Scientist: The target is a bacterial lipoyl-binding domain-containing protein, with this sequence: MPIVAETAGTLWKIIAAPGAAQARDATLVIIESMKMEIPVEAPADGYVVEYRVTEGELVEEGQVLALYIPAD

The starting design is a 76-residue minibinder: SDEERAYERAVARHYLDKRREELHVIRKSKEFLADNPGASRRDRGQARRLVRRFKAKVRDSDRRYARFLRAVAAAQ

Backbone model:
């Protein structure tokens, strides 16, 4: 399933390594916008397959950041 | 058992830490709106959406934690 940006901004940090198990609500990446660090959180237990963006990249609201595989 | 109590504490800690972080996003977004009346329509719209979305996250997290506590109570 796609992980999308909720707001435009700069992709500040990638936190979750691809393939690493993540719990629901774990921070996957951080977007910097409006002088805030905004976490993009895991929607369920699962893991990131791949990132479609790199740190420092400008992202738009609704842009796909990563592909995510939820656990059952 | 000690293991059950440790698990319950870990769940509570995760919930409270994420709740604090999510409430912080809400507060900062509201502060942005109050402190920057001249900000662009785009930025104001994004801040309002962040308030709305993170409020929903907190509500959902509160519901899940309440269910967890009821299950713990029922097992005793």
């Amino acid at each position: 399933m796609p992980i999308v940006a909720e707001t435009a901004g700069t992709l500040w940090k990638i936190i979750a390594a691809p393939g690493a198990a993540q719990a629901r609500d774990a921070t996957l990446v951080i977007i910097e916008s409006m002088k805030m660090e905004i976490p993009v959180e895991a929607p369920a237990d699962g893991y990131v397959v791949e990132y479609r963006v790199t740190e420092g990249e400008l992202v738009e609201e609704g842009q796909v950041l990563a592909l995510y595989i939820p656990a059952d | 058992s000690d293991e059950e109590r440790a698990y319950e504490r870990a769940v509570a800690r995760h919930y409270l830490d994420k709740r604090r972080e999510e409430l912080h996003v809400i507060r900062k977004s509201k502060e942005f709106l109050a402190d920057n009346p001249g900000a662009s329509r785009r930025d104001r719209g994004q801040a309002r959406r962040l308030v709305r979305r993170f409020k929903a996250k907190v509500r959902d997290s509160d519901r899940r934690y309440a269910r967890f506590l009821r299950a713990v109570a029922a097992a005793q």

Where do they meet?

Colleague: The structures and binding outcomes here are all computer predictions, not measurements. Two binder helices lie across a hydrophobic stretch of the target, made of Met34, Met36, Ile38 and Pro39. The rest of the site is largely acidic, including target Glu6, Asp25, Glu41, Glu60 and Glu61. The binder covers the hydrophobic part with Lys28 and Phe32 from its first helix and Leu50 and Phe54 from its second, while basic residues such as its Lys18, Arg49 and Lys57 form salt bridges with the acids.

Scientist: Would binder Glu22 to Arg be predicted to be an affinity-maturing mutation?

Colleague: Yes, predicted affinity rises by a large margin. On the first helix, Glu22 holds a negative charge close to target Asp25 and Glu41. Arginine forms salt bridges with both, so the gain probably comes from turning repulsion into attraction. Among other shifts, binder Asp60 pairs with target Arg24. This candidate becomes the running best.

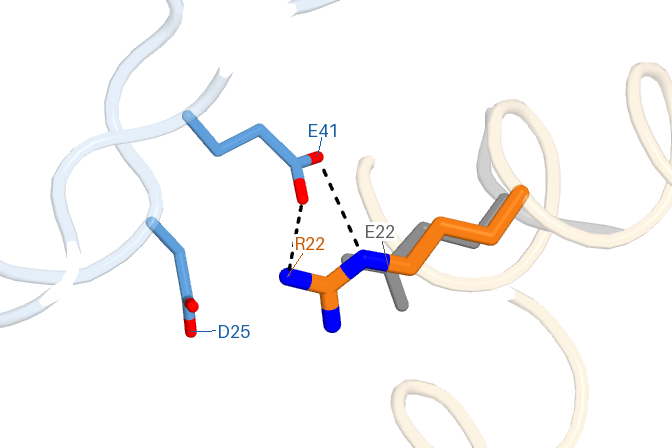
Binder Glu22 to Arg beside target Asp25 and Glu41, with the old side chain gray, the new one orange and target residues blue. These views use one predicted model apiece and draw its polar contacts as dashes; some don't hold up in repeat predictions, and the text doesn't count them.

Scientist: Is binder Glu21 to Gln predicted to strengthen or weaken binding?

Colleague: Neither; predicted binding stays about the same. Glu21 rests against target Pro39, near the like charge of target Glu41. Glutamine keeps the proline contact and removes the charge, which suggests that this particular repulsion costs little. Glu21 stays.

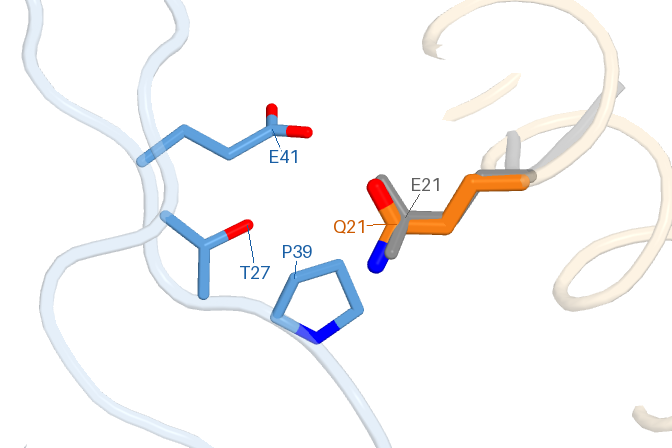
Binder Glu21 to Gln, with target Thr27, Pro39 and Glu41.

Scientist: Does binder Glu8 to Asn improve predicted binding, or is it a liability?

Colleague: It's predicted to be neutral. Neither side chain makes lasting contact with the target from this early part of the first helix. Removing a negative charge away from the site seems to offer nothing, and the mutation is dropped.

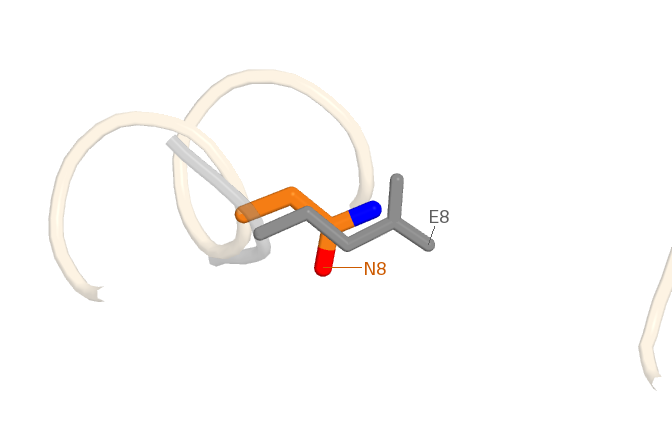
Binder Glu8 to Asn, with no target residue near enough to show.

Scientist: Would you expect Leu50 to Phe, on the second helix, to help the binder engage the target?

Colleague: No, modelled engagement seems unaffected. Leucine touches target Thr7 and Ile38, and the larger ring also reaches Met34 and Met36. However, the salt bridges from binder Arg49 to target Glu61 and from binder Lys57 to target Glu6 disappear, perhaps cancelling the extra packing. Leu50 stays.

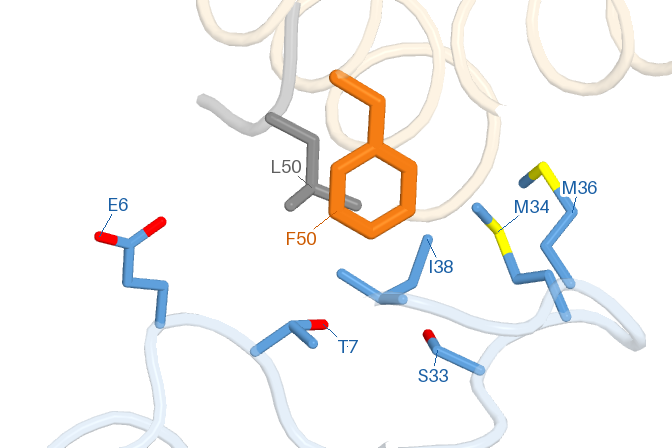
Binder Leu50 to Phe among target Thr7, Met34, Met36 and Ile38.

Scientist: Would the binder with Lys57 to Asn be predicted to bind less well than the running best?

Colleague: Yes, weaker binding is predicted. From the second helix, Lys57 bridges target Glu6 and Glu41. Asparagine is shorter and uncharged, and only grazes Glu41. Losing those charge pairs is the likely cost, so lysine is retained.

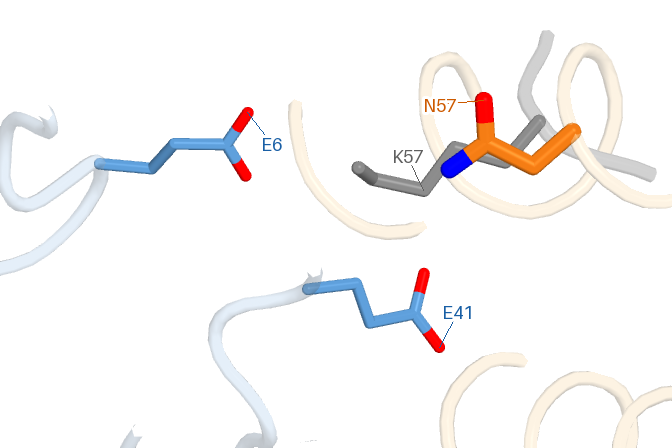
Binder Lys57 to Asn, with target Glu6 and Glu41.

Scientist: Would binder Glu21 to Tyr be expected to mature affinity?

Colleague: No, it sharply erodes predicted affinity. Tyrosine keeps the contact with target Pro39, removes the charge near target Glu41 and adds a hydrogen bond to the backbone of target Glu37. Binder Lys18 does lose its packing against Glu41, but the contacts don't readily explain so large a drop. The candidate is set aside.

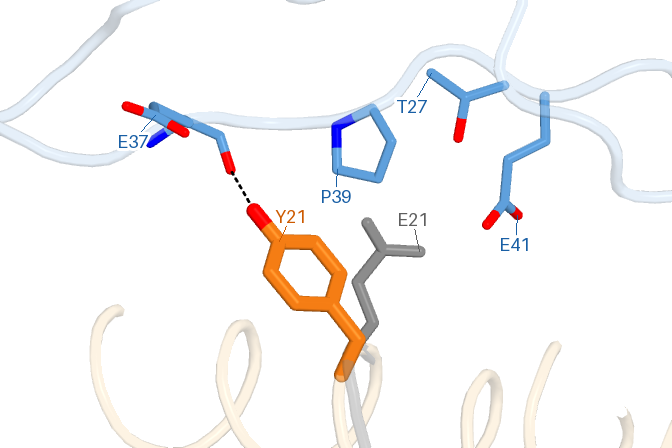
Binder Glu21 to Tyr, with target Thr27, Glu37, Pro39 and Glu41.

Scientist: Is binder Leu50 to Met predicted to strengthen or weaken the interaction?

Colleague: It's predicted to weaken it. Methionine keeps leucine's contacts with target Thr7 and Ile38 and adds Glu6, so the contacts give no clear reason. A more flexible side chain may cost more to hold in place, though that is only an inference. Leucine remains.

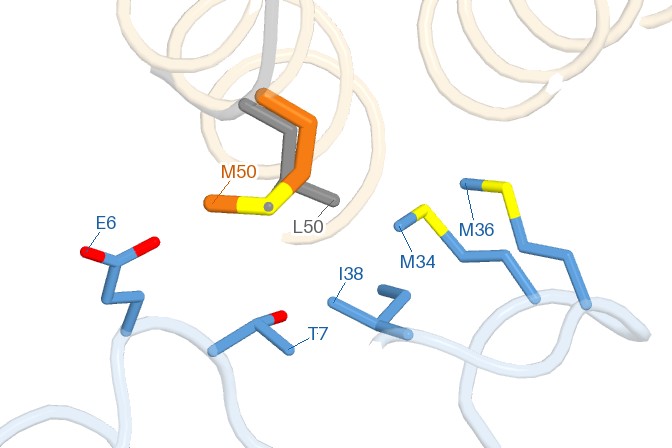
Binder Leu50 to Met among target Glu6, Thr7, Met34, Met36 and Ile38.

Scientist: Is binder His14 to Phe an improvement or a liability?

Colleague: It improves predicted binding. His14, on the first helix, only brushes target Arg24 and Asp25, whereas phenylalanine settles against Asp25. The larger ring plausibly fits this loop more closely, although binder Leu50 loses touch with target Thr7. The running best now carries both Phe14 and Arg22.

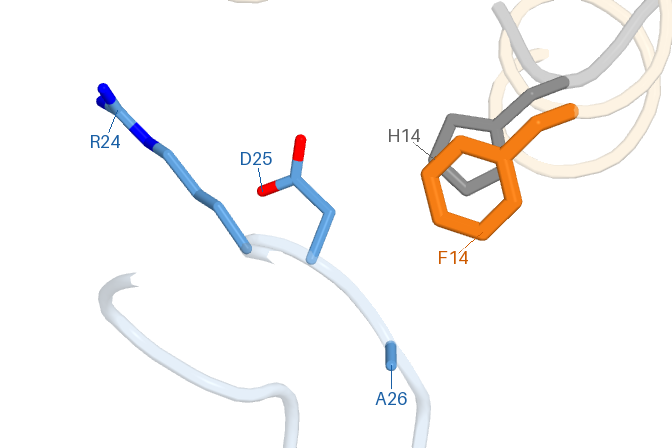
Binder His14 to Phe beside target Arg24, Asp25 and Ala26.

Scientist: Would you expect Arg53 to Asp to help the binder engage?

Colleague: No, predicted engagement is about the same. Arg53, on the second helix, hydrogen-bonds to the backbone of target Glu6 and pairs with target Glu61. Aspartate gives up both and brings a like charge near Glu6. Binder Arg49 takes over the backbone bond, which may explain why the reversal is tolerated. Arg53 is kept.

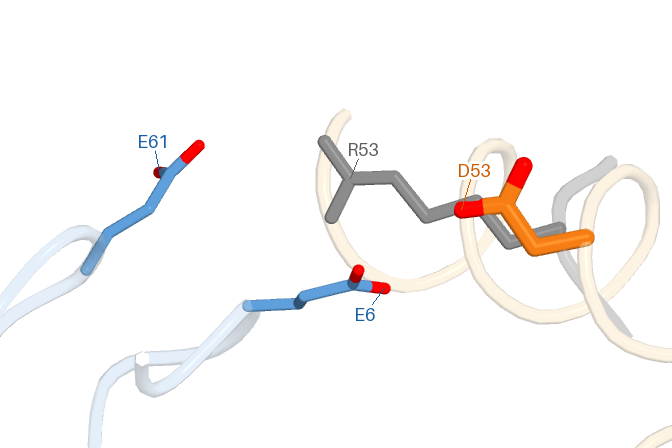
Binder Arg53 to Asp, with target Glu6 and Glu61.

Scientist: Would binder Phe14 to Tyr be predicted to give weaker binding than the running best?

Colleague: No, comparable binding is expected. The ring still lies against target Asp25, and the added hydroxyl bonds to the backbone of target Arg24 and Ala26. Such bonds compete with bonds to water, so they may bring little net benefit. Phe14 stays.

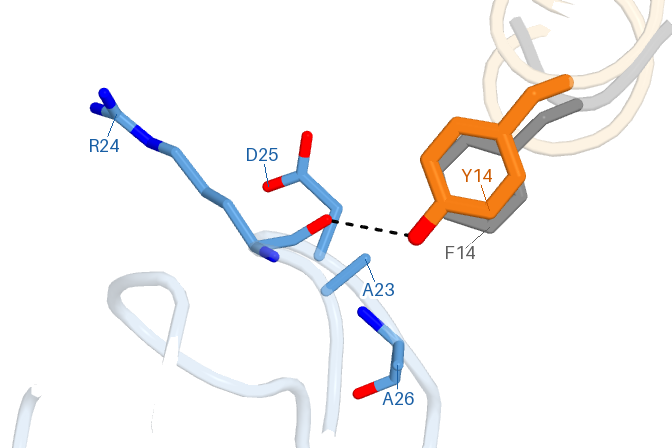
Binder Phe14 to Tyr beside target Ala23, Arg24, Asp25 and Ala26.

Scientist: Would binder Phe14 to Leu be modelled as an affinity-maturing mutation?

Colleague: No, computed affinity falls. Leucine loses the contact with target Asp25 and finds no stable replacement. Hydrophobicity alone appears insufficient here: the large rings of phenylalanine and tyrosine reach the loop in a way that leucine and the smaller histidine ring do not. The running best is unchanged.

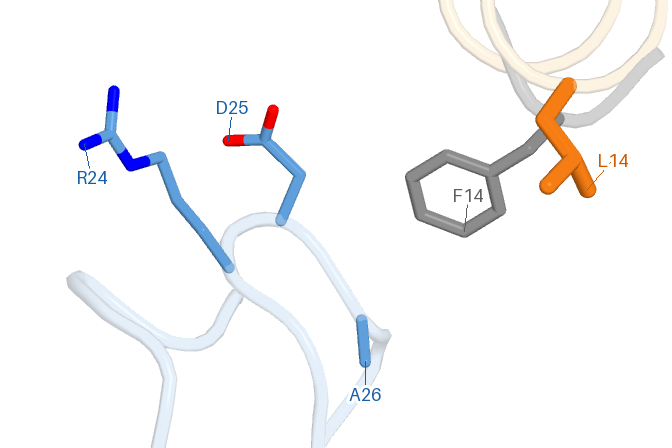
Binder Phe14 to Leu, with target Arg24, Asp25 and Ala26.

Scientist: Is binder Arg22 to Leu predicted to strengthen or weaken binding?

Colleague: It's predicted to weaken it greatly. The salt bridges to target Asp25 and Glu41 vanish, and leucine hardly reaches Glu41. This suggests that arginine supplies attraction of its own, beyond relieving the original glutamate's repulsion. Arg22 is retained.

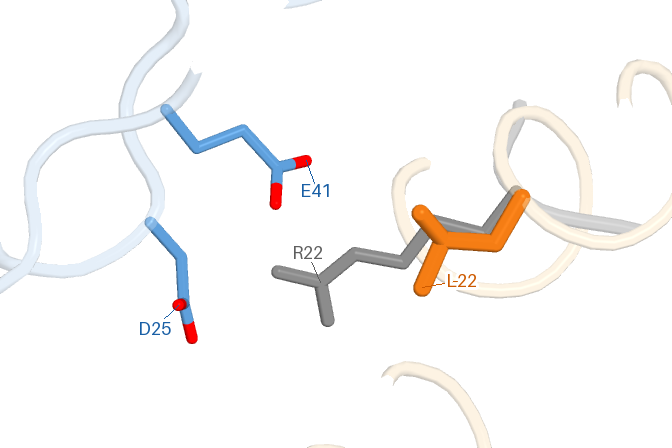
Binder Arg22 to Leu, with target Asp25 and Glu41.

Scientist: Does binder Ser29 to Leu improve modelled binding, or is it a liability?

Colleague: Neither; the prediction is neutral. Ser29, on the first helix, skims target Met36, and leucine makes fuller contact with it. The two hydrophobic side chains suit each other, but binder Glu21 leaves target Pro39, and the shifts may roughly balance. Serine stays.

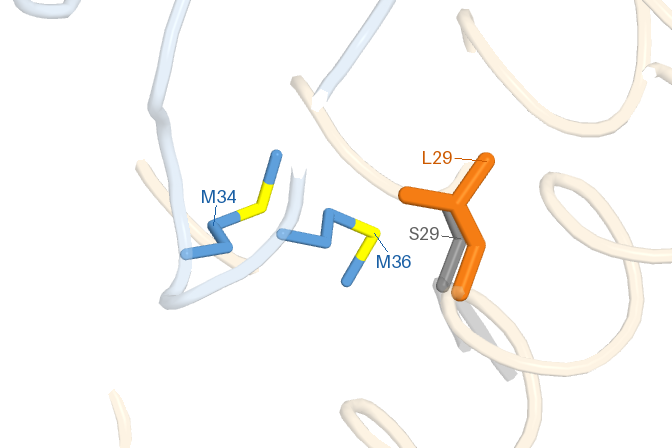
Binder Ser29 to Leu, with target Met34 and Met36.

Scientist: Would you expect Lys18 to Glu to help this binder engage the target?

Colleague: No, it's expected to hinder engagement. From the first helix, Lys18 pairs with target Glu41 and hydrogen-bonds to target Thr27 and the backbone of Asp25. Glutamate still touches Asp25, but loses those bonds and sets a negative charge beside Glu41. Both effects probably contribute, and lysine is kept.

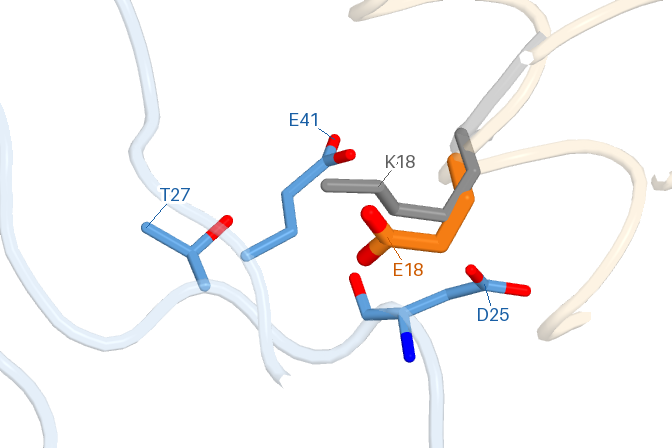
Binder Lys18 to Glu beside target Asp25, Thr27 and Glu41.

Scientist: Would binder Lys57 to Arg be expected to fall short of the running best?

Colleague: No, similar binding is predicted. Arginine holds the salt bridge to target Glu6, though not the one to Glu41. Taken with the asparagine result, this suggests that a long, positive side chain matters more here than the exact pairing. Lys57 remains.

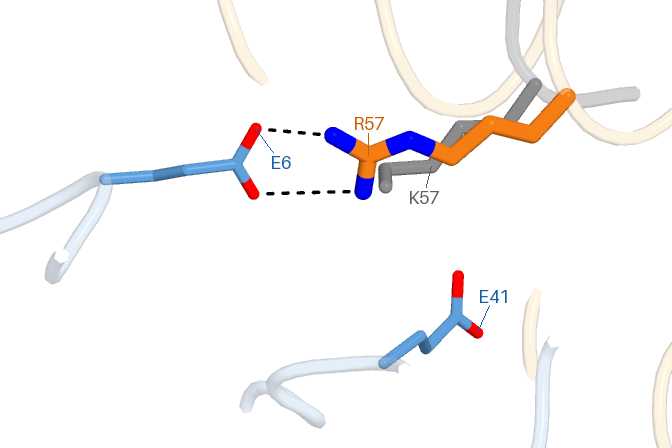
Binder Lys57 to Arg, with target Glu6 and Glu41.

Scientist: Would binder Arg22 to Ser be predicted to mature affinity?

Colleague: No, predicted affinity drops steeply. Serine is short and neutral, leaving target Asp25 and Glu41 without their arginine partner. Binder Gln46 also loses its hydrogen bonds, and binder Lys57 its bridge to target Glu6. Acidic, hydrophobic and small polar residues all fare far worse than arginine here, which points to a need for positive charge and reach. Arg22 stays.

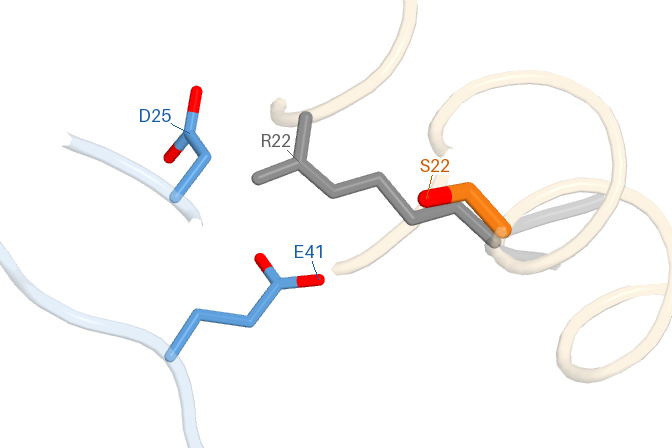
Binder Arg22 to Ser, with target Asp25 and Glu41.

Scientist: Is binder Leu50 to Ile predicted to tighten or loosen binding?

Colleague: Neither; computed binding holds about level. Both isomers rest on target Ile38, so the different branching appears to be tolerated. Binder Ser29 also gains contact with target Met36, to no evident benefit. The mutation isn't carried forward.

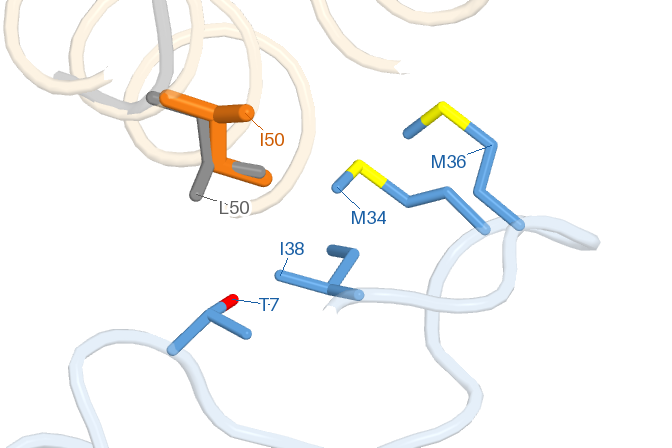
Binder Leu50 to Ile among target Thr7, Met34, Met36 and Ile38.

Scientist: Is binder Gln46 to Met an improvement or a liability?

Colleague: Neither; it's modelled as neutral. On the second helix, Gln46 hydrogen-bonds to target Thr7 and the backbone of target Ala8. Methionine instead lies against target Ala8 and Met34, apparently an even exchange of polar bonds for hydrophobic contact. Glutamine is retained.

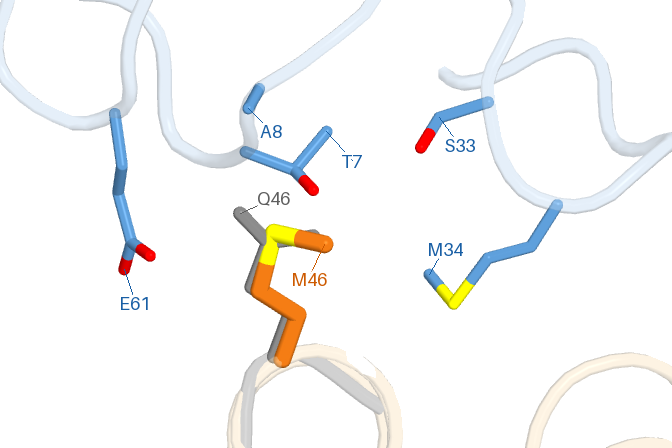
Binder Gln46 to Met, with target Thr7, Ala8, Ser33, Met34 and Glu61.

Scientist: Which design comes out best overall?

Colleague: The one combining Glu22 to Arg with His14 to Phe. Its predicted binding is far better than the starting design's, and its interface is modelled with confidence. Its sequence is: SDEERAYERAVARFYLDKRRERLHVIRKSKEFLADNPGASRRDRGQARRLVRRFKAKVRDSDRRYARFLRAVAAAQ

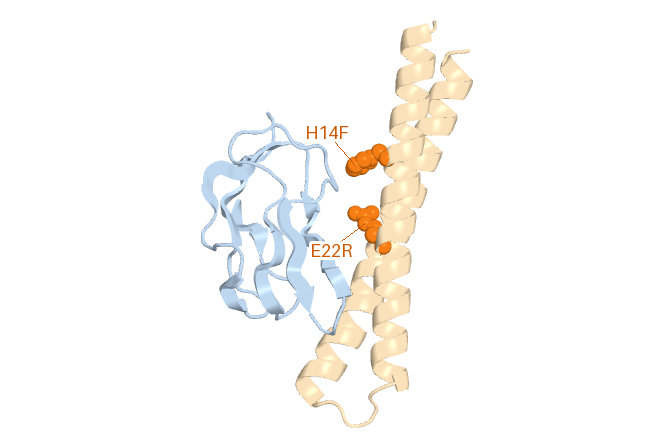
The whole final complex, with the target pale blue, the binder pale orange and the changed side chains, binder Phe14 and Arg22, as orange spheres.

Scientist: So what does this target want from a binder?

Colleague: Above all, the predictions favor long, positive side chains facing target Asp25, Glu41 and Glu6: arginine at binder position 22, lysine at 18, and lysine or arginine at 57. Placement seems to matter more than overall charge, since neutralizing binder Glu8 or changing Glu21 to Gln does little, as does reversing the charge at 53.

They also favor a large aromatic ring, phenylalanine or tyrosine, at binder position 14 against target Asp25. Binder Lys28, Phe32, Leu50 and Phe54 cover the hydrophobic stretch, though of these only position 50 is varied, and there leucine, isoleucine and phenylalanine do about equally well. Extra contact with the target's methionines brings no clear gain.

On the binder, the predictions argue against acids at 18 or 22, uncharged replacements at 22 or 57, leucine at 14, methionine at 50 and tyrosine at 21.